Designing an antibody Fv against holo-[acyl-carrier-protein] synthase

The target is holo-[acyl-carrier-protein] synthase from Metamycoplasmataceae: MYNLKMIGVDLTKISRFKNKSEKFAKRILSHEEFEKWEINKDHSFLATRWAIKEAIYKADNNFFEFSKINVKKDNYYWFQNFYISVSHEGDLIIAFVIKKEKNESQN

The starting VH and VL, each numbered sequentially along its chain: VH: QVQLVQSGAEVKKPGASVKVSCKASGYTFTNYFMHWVRQAPGQGLEWMGRIIPAKGATKYAPRLQDRVTMTRDTSTSTVYMELSSLRSEDTAVYYCARSLTEERYYWGQGTTVTVSS VL: DVVMTQSPLSLPVTLGQPASISCKSSQSLVDGDGKSLLNWFQQRPGQSPRRLIYWASNRDSGVPDRFSGSGSGTDFTLKISRVEAEDVGVYYCMQNLDLTWTFGQGTRLEIK

Every structure and every verdict on binding here comes from prediction, and none has been measured.

1. The first mutant, VH R50L/VL L99V, is expected to reduce affinity, so the starting design remains the parent sequence. In the parent, VH R50 in CDR-H2 forms a salt bridge with target E38, while VL L99 in CDR-L3 rests against target F34, E35 and E38. The mutant cannot be placed reliably on the target, leaving its contacts unknown. Removing a charge and shortening a hydrophobic side chain could both loosen the hold on this helix.

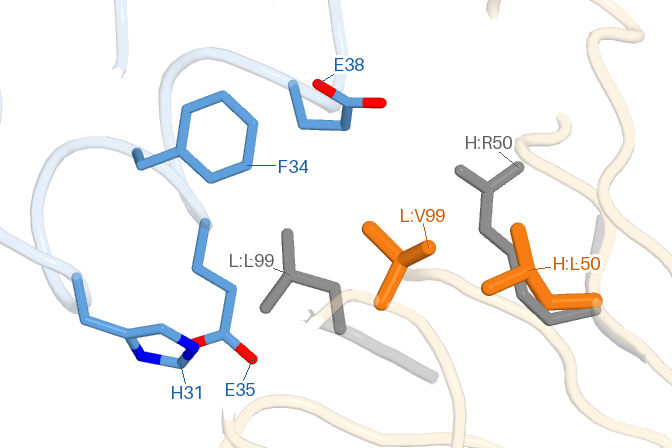
VH R50L/VL L99V laid onto the parent's pose, with old side chains in gray, new ones in orange and target H31, F34, E35 and E38 in blue. The close-ups each come from a single predicted structure, whose polar contacts are dashed; the description keeps to bonds found in a majority of the models.

2. VH I52V, in CDR-H2, is expected to enhance affinity and joins the parent sequence. Isoleucine lies against target E38 and I39, whereas valine, one carbon smaller, keeps only I39. VH E102 also stops pressing against target E32. Easing that encounter between acids might help, but the contacts offer no clear explanation for the gain.

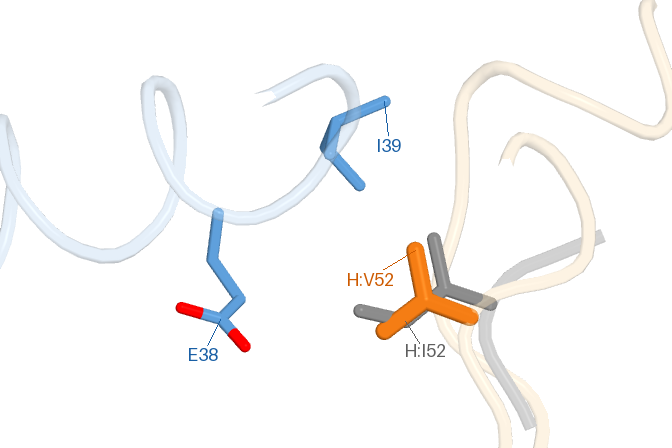
VH I52V beside target E38 and I39.

3. With VL D31F in CDR-L1, the mutant is expected to enhance affinity greatly, and it becomes the parent sequence. Aspartate touches target H31 and hydrogen-bonds to its backbone. Phenylalanine gives up that bond but spreads across target K26, S30, H31 and F34, where aromatic rings and the lysine's carbon chain probably suit a broad, nonpolar partner. Among other rearrangements, the backbone of VL G32 gains a hydrogen bond to target S67, and that of VL N96 loses its bond to target H31.

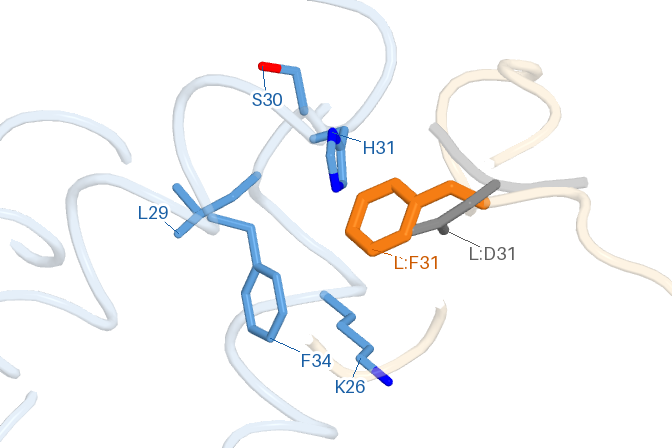
VL D31F with target K26, L29, S30, H31 and F34, the old binder laid onto the new pose.

4. The CDR-H2 pair VH K55D/K59H is expected to reduce affinity and is set aside. VH K55 lies against target N40 and hydrogen-bonds to its backbone, and VH K59 forms a salt bridge with target E22. Neither replacement keeps a consistent contact, and the bridge from VH R50 to target E38 disappears too. Long, positive side chains seem better matched to these glutamates, though the cost cannot be assigned to either substitution alone.

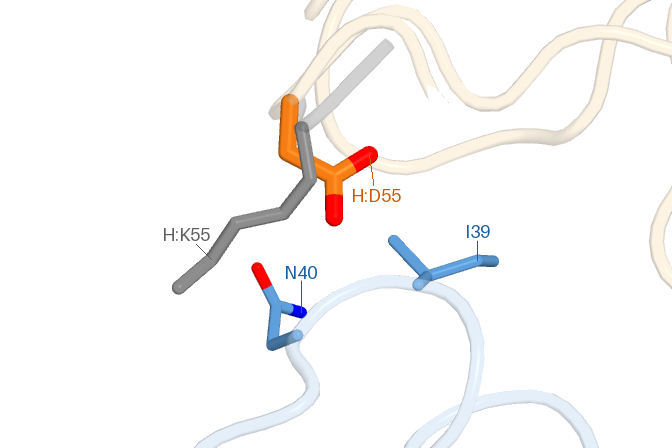
VH K55D near target I39 and N40.

5. VH A54L is expected to leave affinity about the same, and the parent sequence keeps its alanine. This CDR-H2 residue already touches target I39. Leucine extends the contact to target N40, and VL L99 picks up target E35. There appears to be room for a larger side chain here, but little reward for filling it.

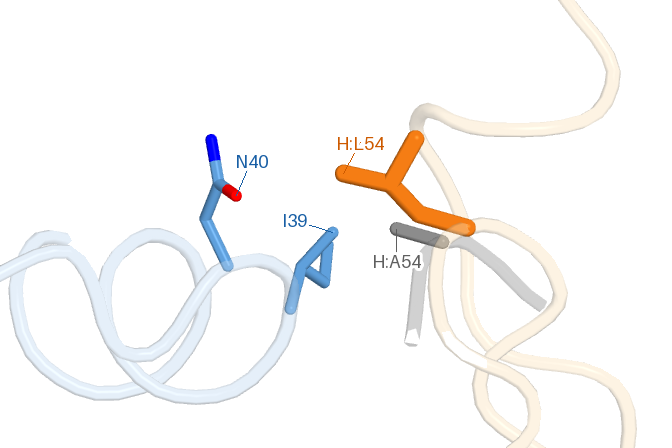
VH A54L alongside target I39 and N40.

6. For VL L99K, little change in affinity is expected, so leucine stays. Lysine loses the contact with target F34, keeps E38 and forms a salt bridge with E22, while approaching the similarly charged target K41. Meanwhile, VH R50 and VH K59 lose their bridges to target E38 and E22. The new pairing may simply offset what is lost, which is why a salt bridge should be judged together with its neighbors.

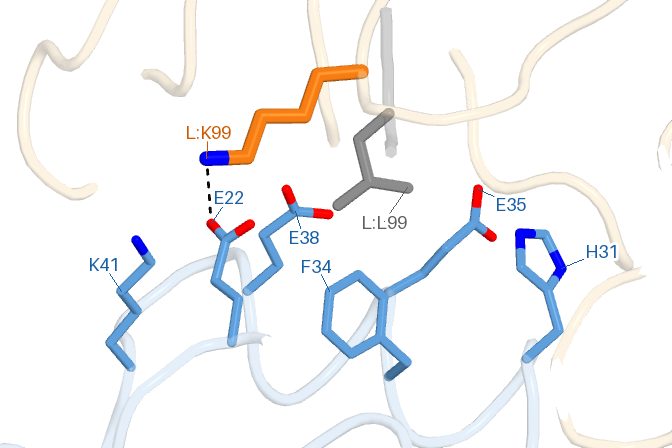
VL L99K among target E22, F34, E38 and K41.

7. VH R50K/VL D33I is expected to reduce affinity sharply and is not kept. Lysine preserves the charge of VH R50 but not its bridge to target E38, perhaps for lack of arginine's reach. In CDR-L1, VL D33 touches target S30 and hydrogen-bonds to the backbone of target H31, whereas isoleucine sits against target E65 and K68. The links from VL G32 to target S67, VL W55 to target H31 and VH K59 to target E22 also go. Either substitution could be responsible.

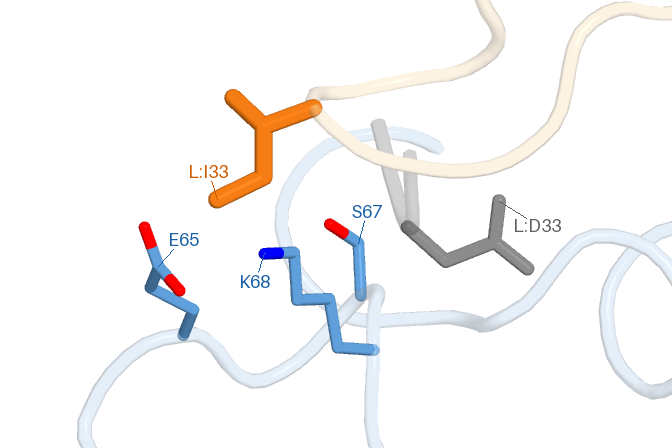
VL D33I with target E65, S67 and K68, the old binder laid onto the new pose.

8. In CDR-H3, VH L100V/T101S is expected to have little effect on affinity, and the parent sequence stands. Leucine leans on target E35, while valine only grazes E35 and I39. Serine loses threonine's contact with target H31 but preserves the side-chain and backbone hydrogen bonds to target E35. Those bonds may matter more than the bulk around them.

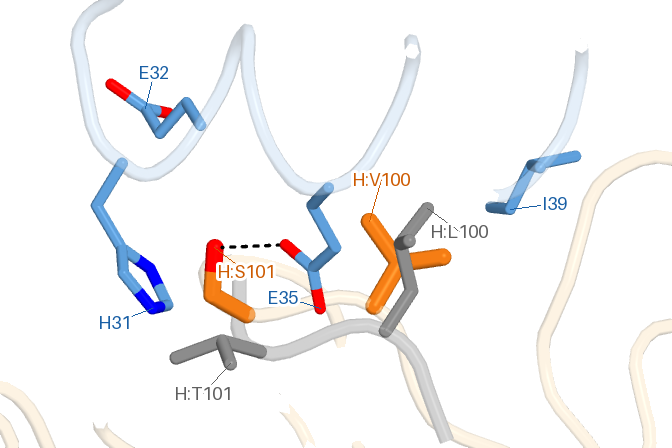
VH L100V/T101S with target H31, E32, E35 and I39.

9. VL D98A, in CDR-L3, leaves expected affinity essentially unchanged and is not carried forward. Aspartate forms a salt bridge with target K26, and alanine makes no lasting contact in its place. The bridge apparently contributes little, possibly because pairing these charges only just repays the cost of taking them out of water.

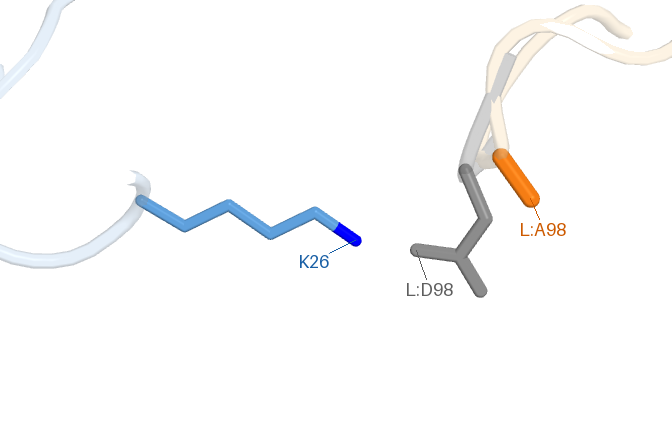
VL D98A next to target K26.

10. The mutant VH T101S/E102R is expected to enhance affinity, and both substitutions enter the parent sequence. VH E102 holds a negative charge near target E32 and E35. Arginine turns that mismatch into a salt bridge with E32, although it lies near the positive target K72. Serine again keeps the hydrogen bonds to target E35 and lets go of target H31. Charge reversal is a plausible explanation, given that mutant 8 also carries the serine without benefit, but neither substitution is tested alone.

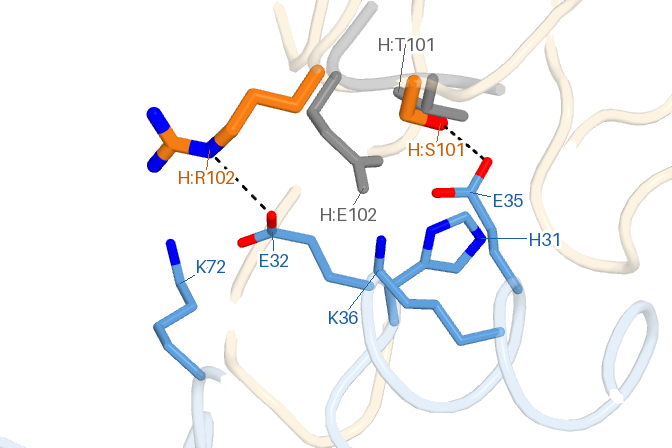
VH T101S/E102R with target H31, E32, E35, K36 and K72.

11. VH R102N/VL D33Y is expected to reduce affinity substantially, so the parent sequence is retained. The uncharged asparagine merely brushes target E32, and the salt bridge is gone. Tyrosine leaves target S30 and H31 for E65 and K68, with its backbone hydrogen-bonding to target S67 and K68, while VL G32 loses its bond to S67. The resemblance to mutant 7 suggests an unfavorable shift of CDR-L1, although the missing arginine may contribute as well.

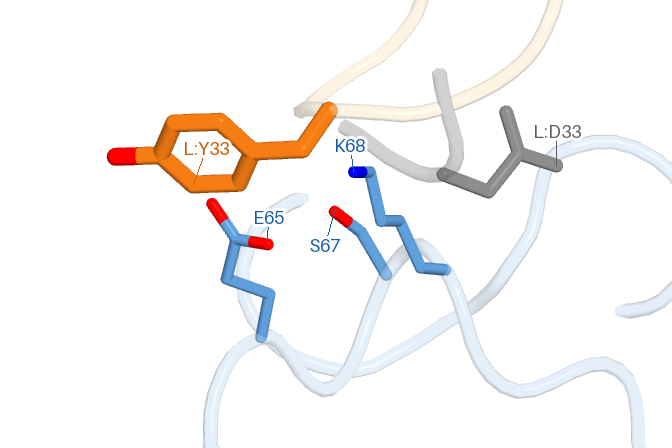
VL D33Y with target E65, S67 and K68, the old binder laid onto the new pose.

12. No appreciable change in affinity is expected from VH T30Y, and threonine stays. This CDR-H1 position only skims target I39 with either side chain. An aromatic ring presumably adds little when it has so little target surface within reach.

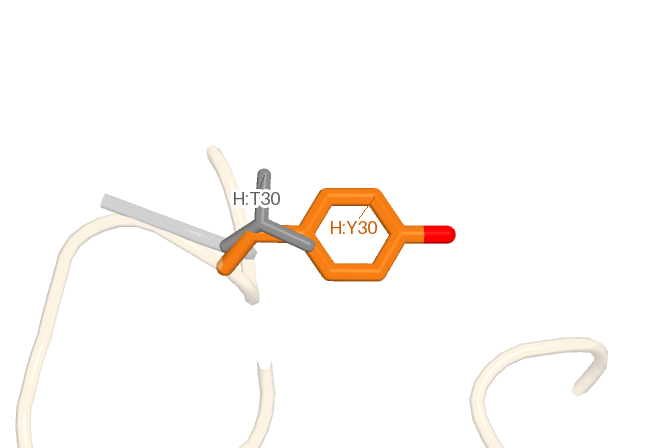
VH T30Y, with no target residue close enough to be drawn.

13. VL G32Y is expected to keep affinity roughly level and is not adopted. Tyrosine retains glycine's backbone hydrogen bond to target S67 and adds contact with target K26 and R27, while VH K55 loses touch with target K41. Since the bond comes from the backbone, it can survive a much larger side chain, but the added surface brings no evident advantage.

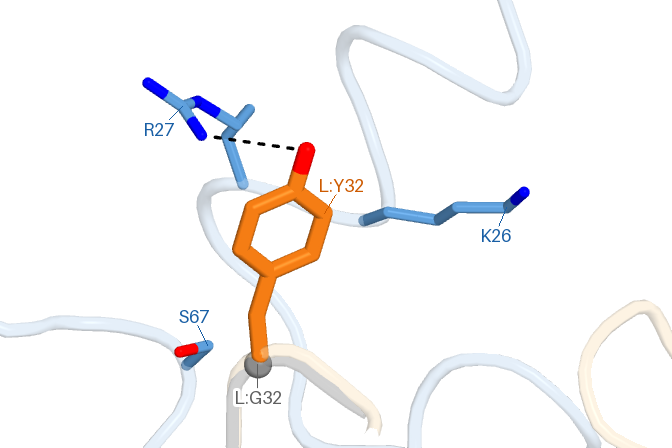
VL G32Y beside target K26, R27 and S67.

14. With VH T30Q, expected affinity stays about where it is, as does the parent sequence. Glutamine, like threonine, makes only glancing contact with target I39, and VH K55 slips off target K41. Together with mutant 12, this suggests that the position is too peripheral for its chemistry to count for much.

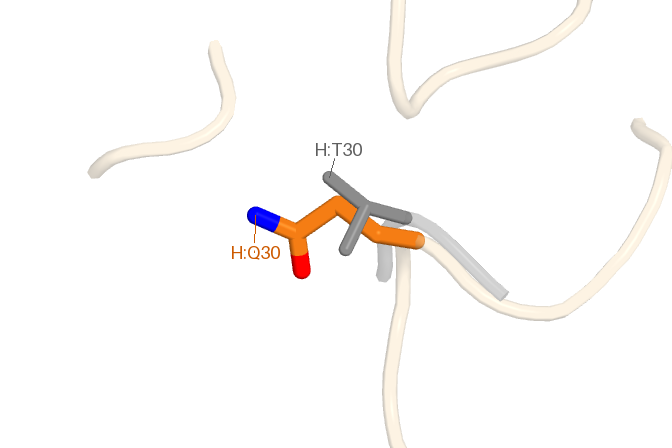
VH T30Q, shown without target residues because none lies near enough.

15. VL F31Y/N96D is expected to make little difference to affinity, and neither substitution is kept. Tyrosine covers target K26, S30, H31 and F34 as phenylalanine does, and adds a hydrogen bond to the backbone of target L29. In CDR-L3, aspartate loses asparagine's faint contact with target H31, and the neighboring VL L97 loses its backbone bond to that histidine. The patch seems to accept either ring, although a small gain and a small loss could be cancelling.

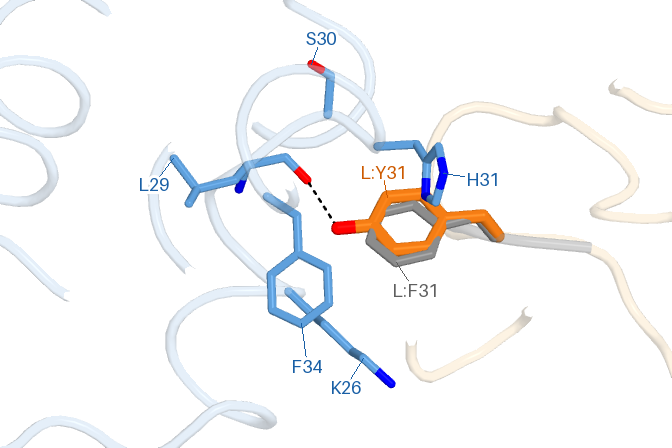
VL F31Y against target K26, L29, S30, H31 and F34.

16. The pair VL D33P/D98K is expected to reduce affinity markedly and is dropped. Proline trades aspartate's contacts with target S30 and H31 for E65 and K68, and the backbone bonds from VL G32 to target S67 and VL L97 to target H31 are lost. VL K98 scarcely reaches target K26, ending the salt bridge there. Mutant 9 tolerates losing that bridge, which points toward the change in CDR-L1, but lysine brings a positive charge that may carry its own cost.

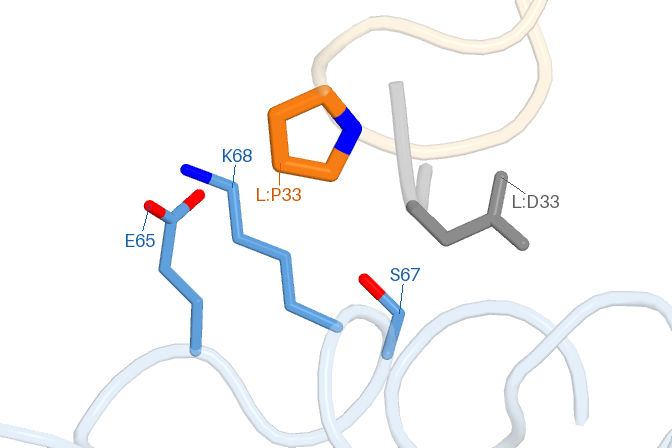
VL D33P with target E65, S67 and K68, the old binder laid onto the new pose.

17. VH K55R/VL F31Y is expected to match the affinity of the parent sequence, which stays in place. VH K55 hydrogen-bonds to the backbone of target E38 and N40 and lies along N40 and K41. Arginine bonds to the backbone of target E38 and I39 and adds a salt bridge with E38, but brings its charge close to target K41. Tyrosine again reaches the backbone of target L29. The extra polar contacts yield no net benefit, perhaps partly because repulsion offsets them.

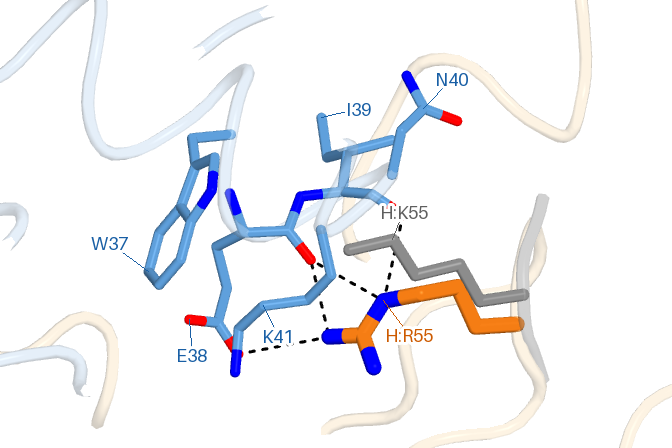
VH K55R with target W37, E38, I39, N40 and K41.

18. For VH K55R/VL S36A, affinity is expected to hold about steady, so the parent sequence is unchanged. Arginine once more bridges to target E38 while sitting near the positive target K41. Neither serine nor alanine at VL position 36, in CDR-L1, engages the target consistently. Alongside mutant 17, this suggests that lysine and arginine serve about equally well at VH position 55.

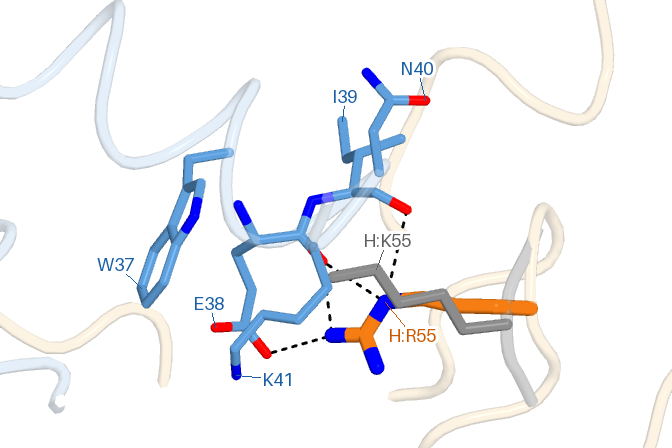
VH K55R beside the target stretch from W37 to K41.

The best design overall is mutant 10, which carries VH I52V/T101S/E102R and VL D31F. Its interface is modelled with confidence, and its substitutions together are expected to enhance affinity greatly over the start.

Its sequence is: VH: QVQLVQSGAEVKKPGASVKVSCKASGYTFTNYFMHWVRQAPGQGLEWMGRIVPAKGATKYAPRLQDRVTMTRDTSTSTVYMELSSLRSEDTAVYYCARSLSRERYYWGQGTTVTVSS VL: DVVMTQSPLSLPVTLGQPASISCKSSQSLVFGDGKSLLNWFQQRPGQSPRRLIYWASNRDSGVPDRFSGSGSGTDFTLKISRVEAEDVGVYYCMQNLDLTWTFGQGTRLEIK

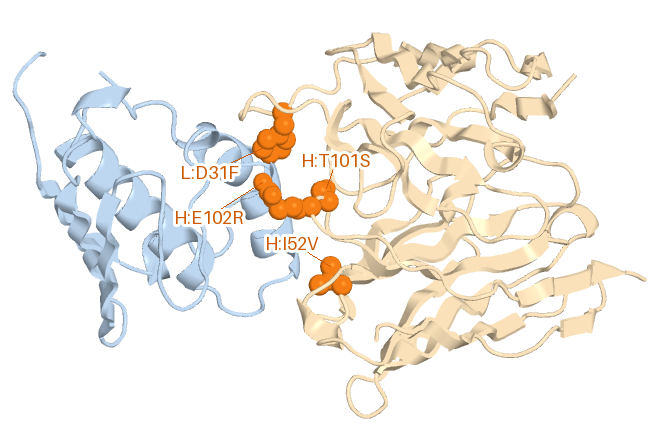
The whole final complex, with the target in pale blue, the binder in pale orange and side chains that differ from the start as orange spheres.

The predictions favor an aromatic side chain at VL position 31, lying across target K26, S30, H31 and F34. Phenylalanine gives the largest predicted gain, and tyrosine appears to serve similarly. Nearby, they favor keeping VL D33 against target S30 and H31. Every mutant that replaces it, whether with isoleucine, tyrosine or proline, fares far worse, although each also carries a second substitution.

Along the target's acidic surface, the predictions favor long, positive side chains: VH R102 facing E32, VH R50 facing E38 and VH K59 facing E22, with lysine or arginine at VH position 55 reaching the backbone around target E38. Serine or threonine at VH position 101 supplies hydrogen bonds to target E35. Around these polar contacts, VH F33, VH L100 and VL L99 provide nonpolar cover for the same helix, and valine is preferred to isoleucine at VH position 52, beside target I39.

The changes to avoid, on these predictions, are replacing VL D33, stripping the basic residues from CDR-H2 and placing an acid opposite target E32. Extra bulk at VH positions 30 and 54 or VL position 32 earns little, and the salt bridge from VL D98 appears dispensable.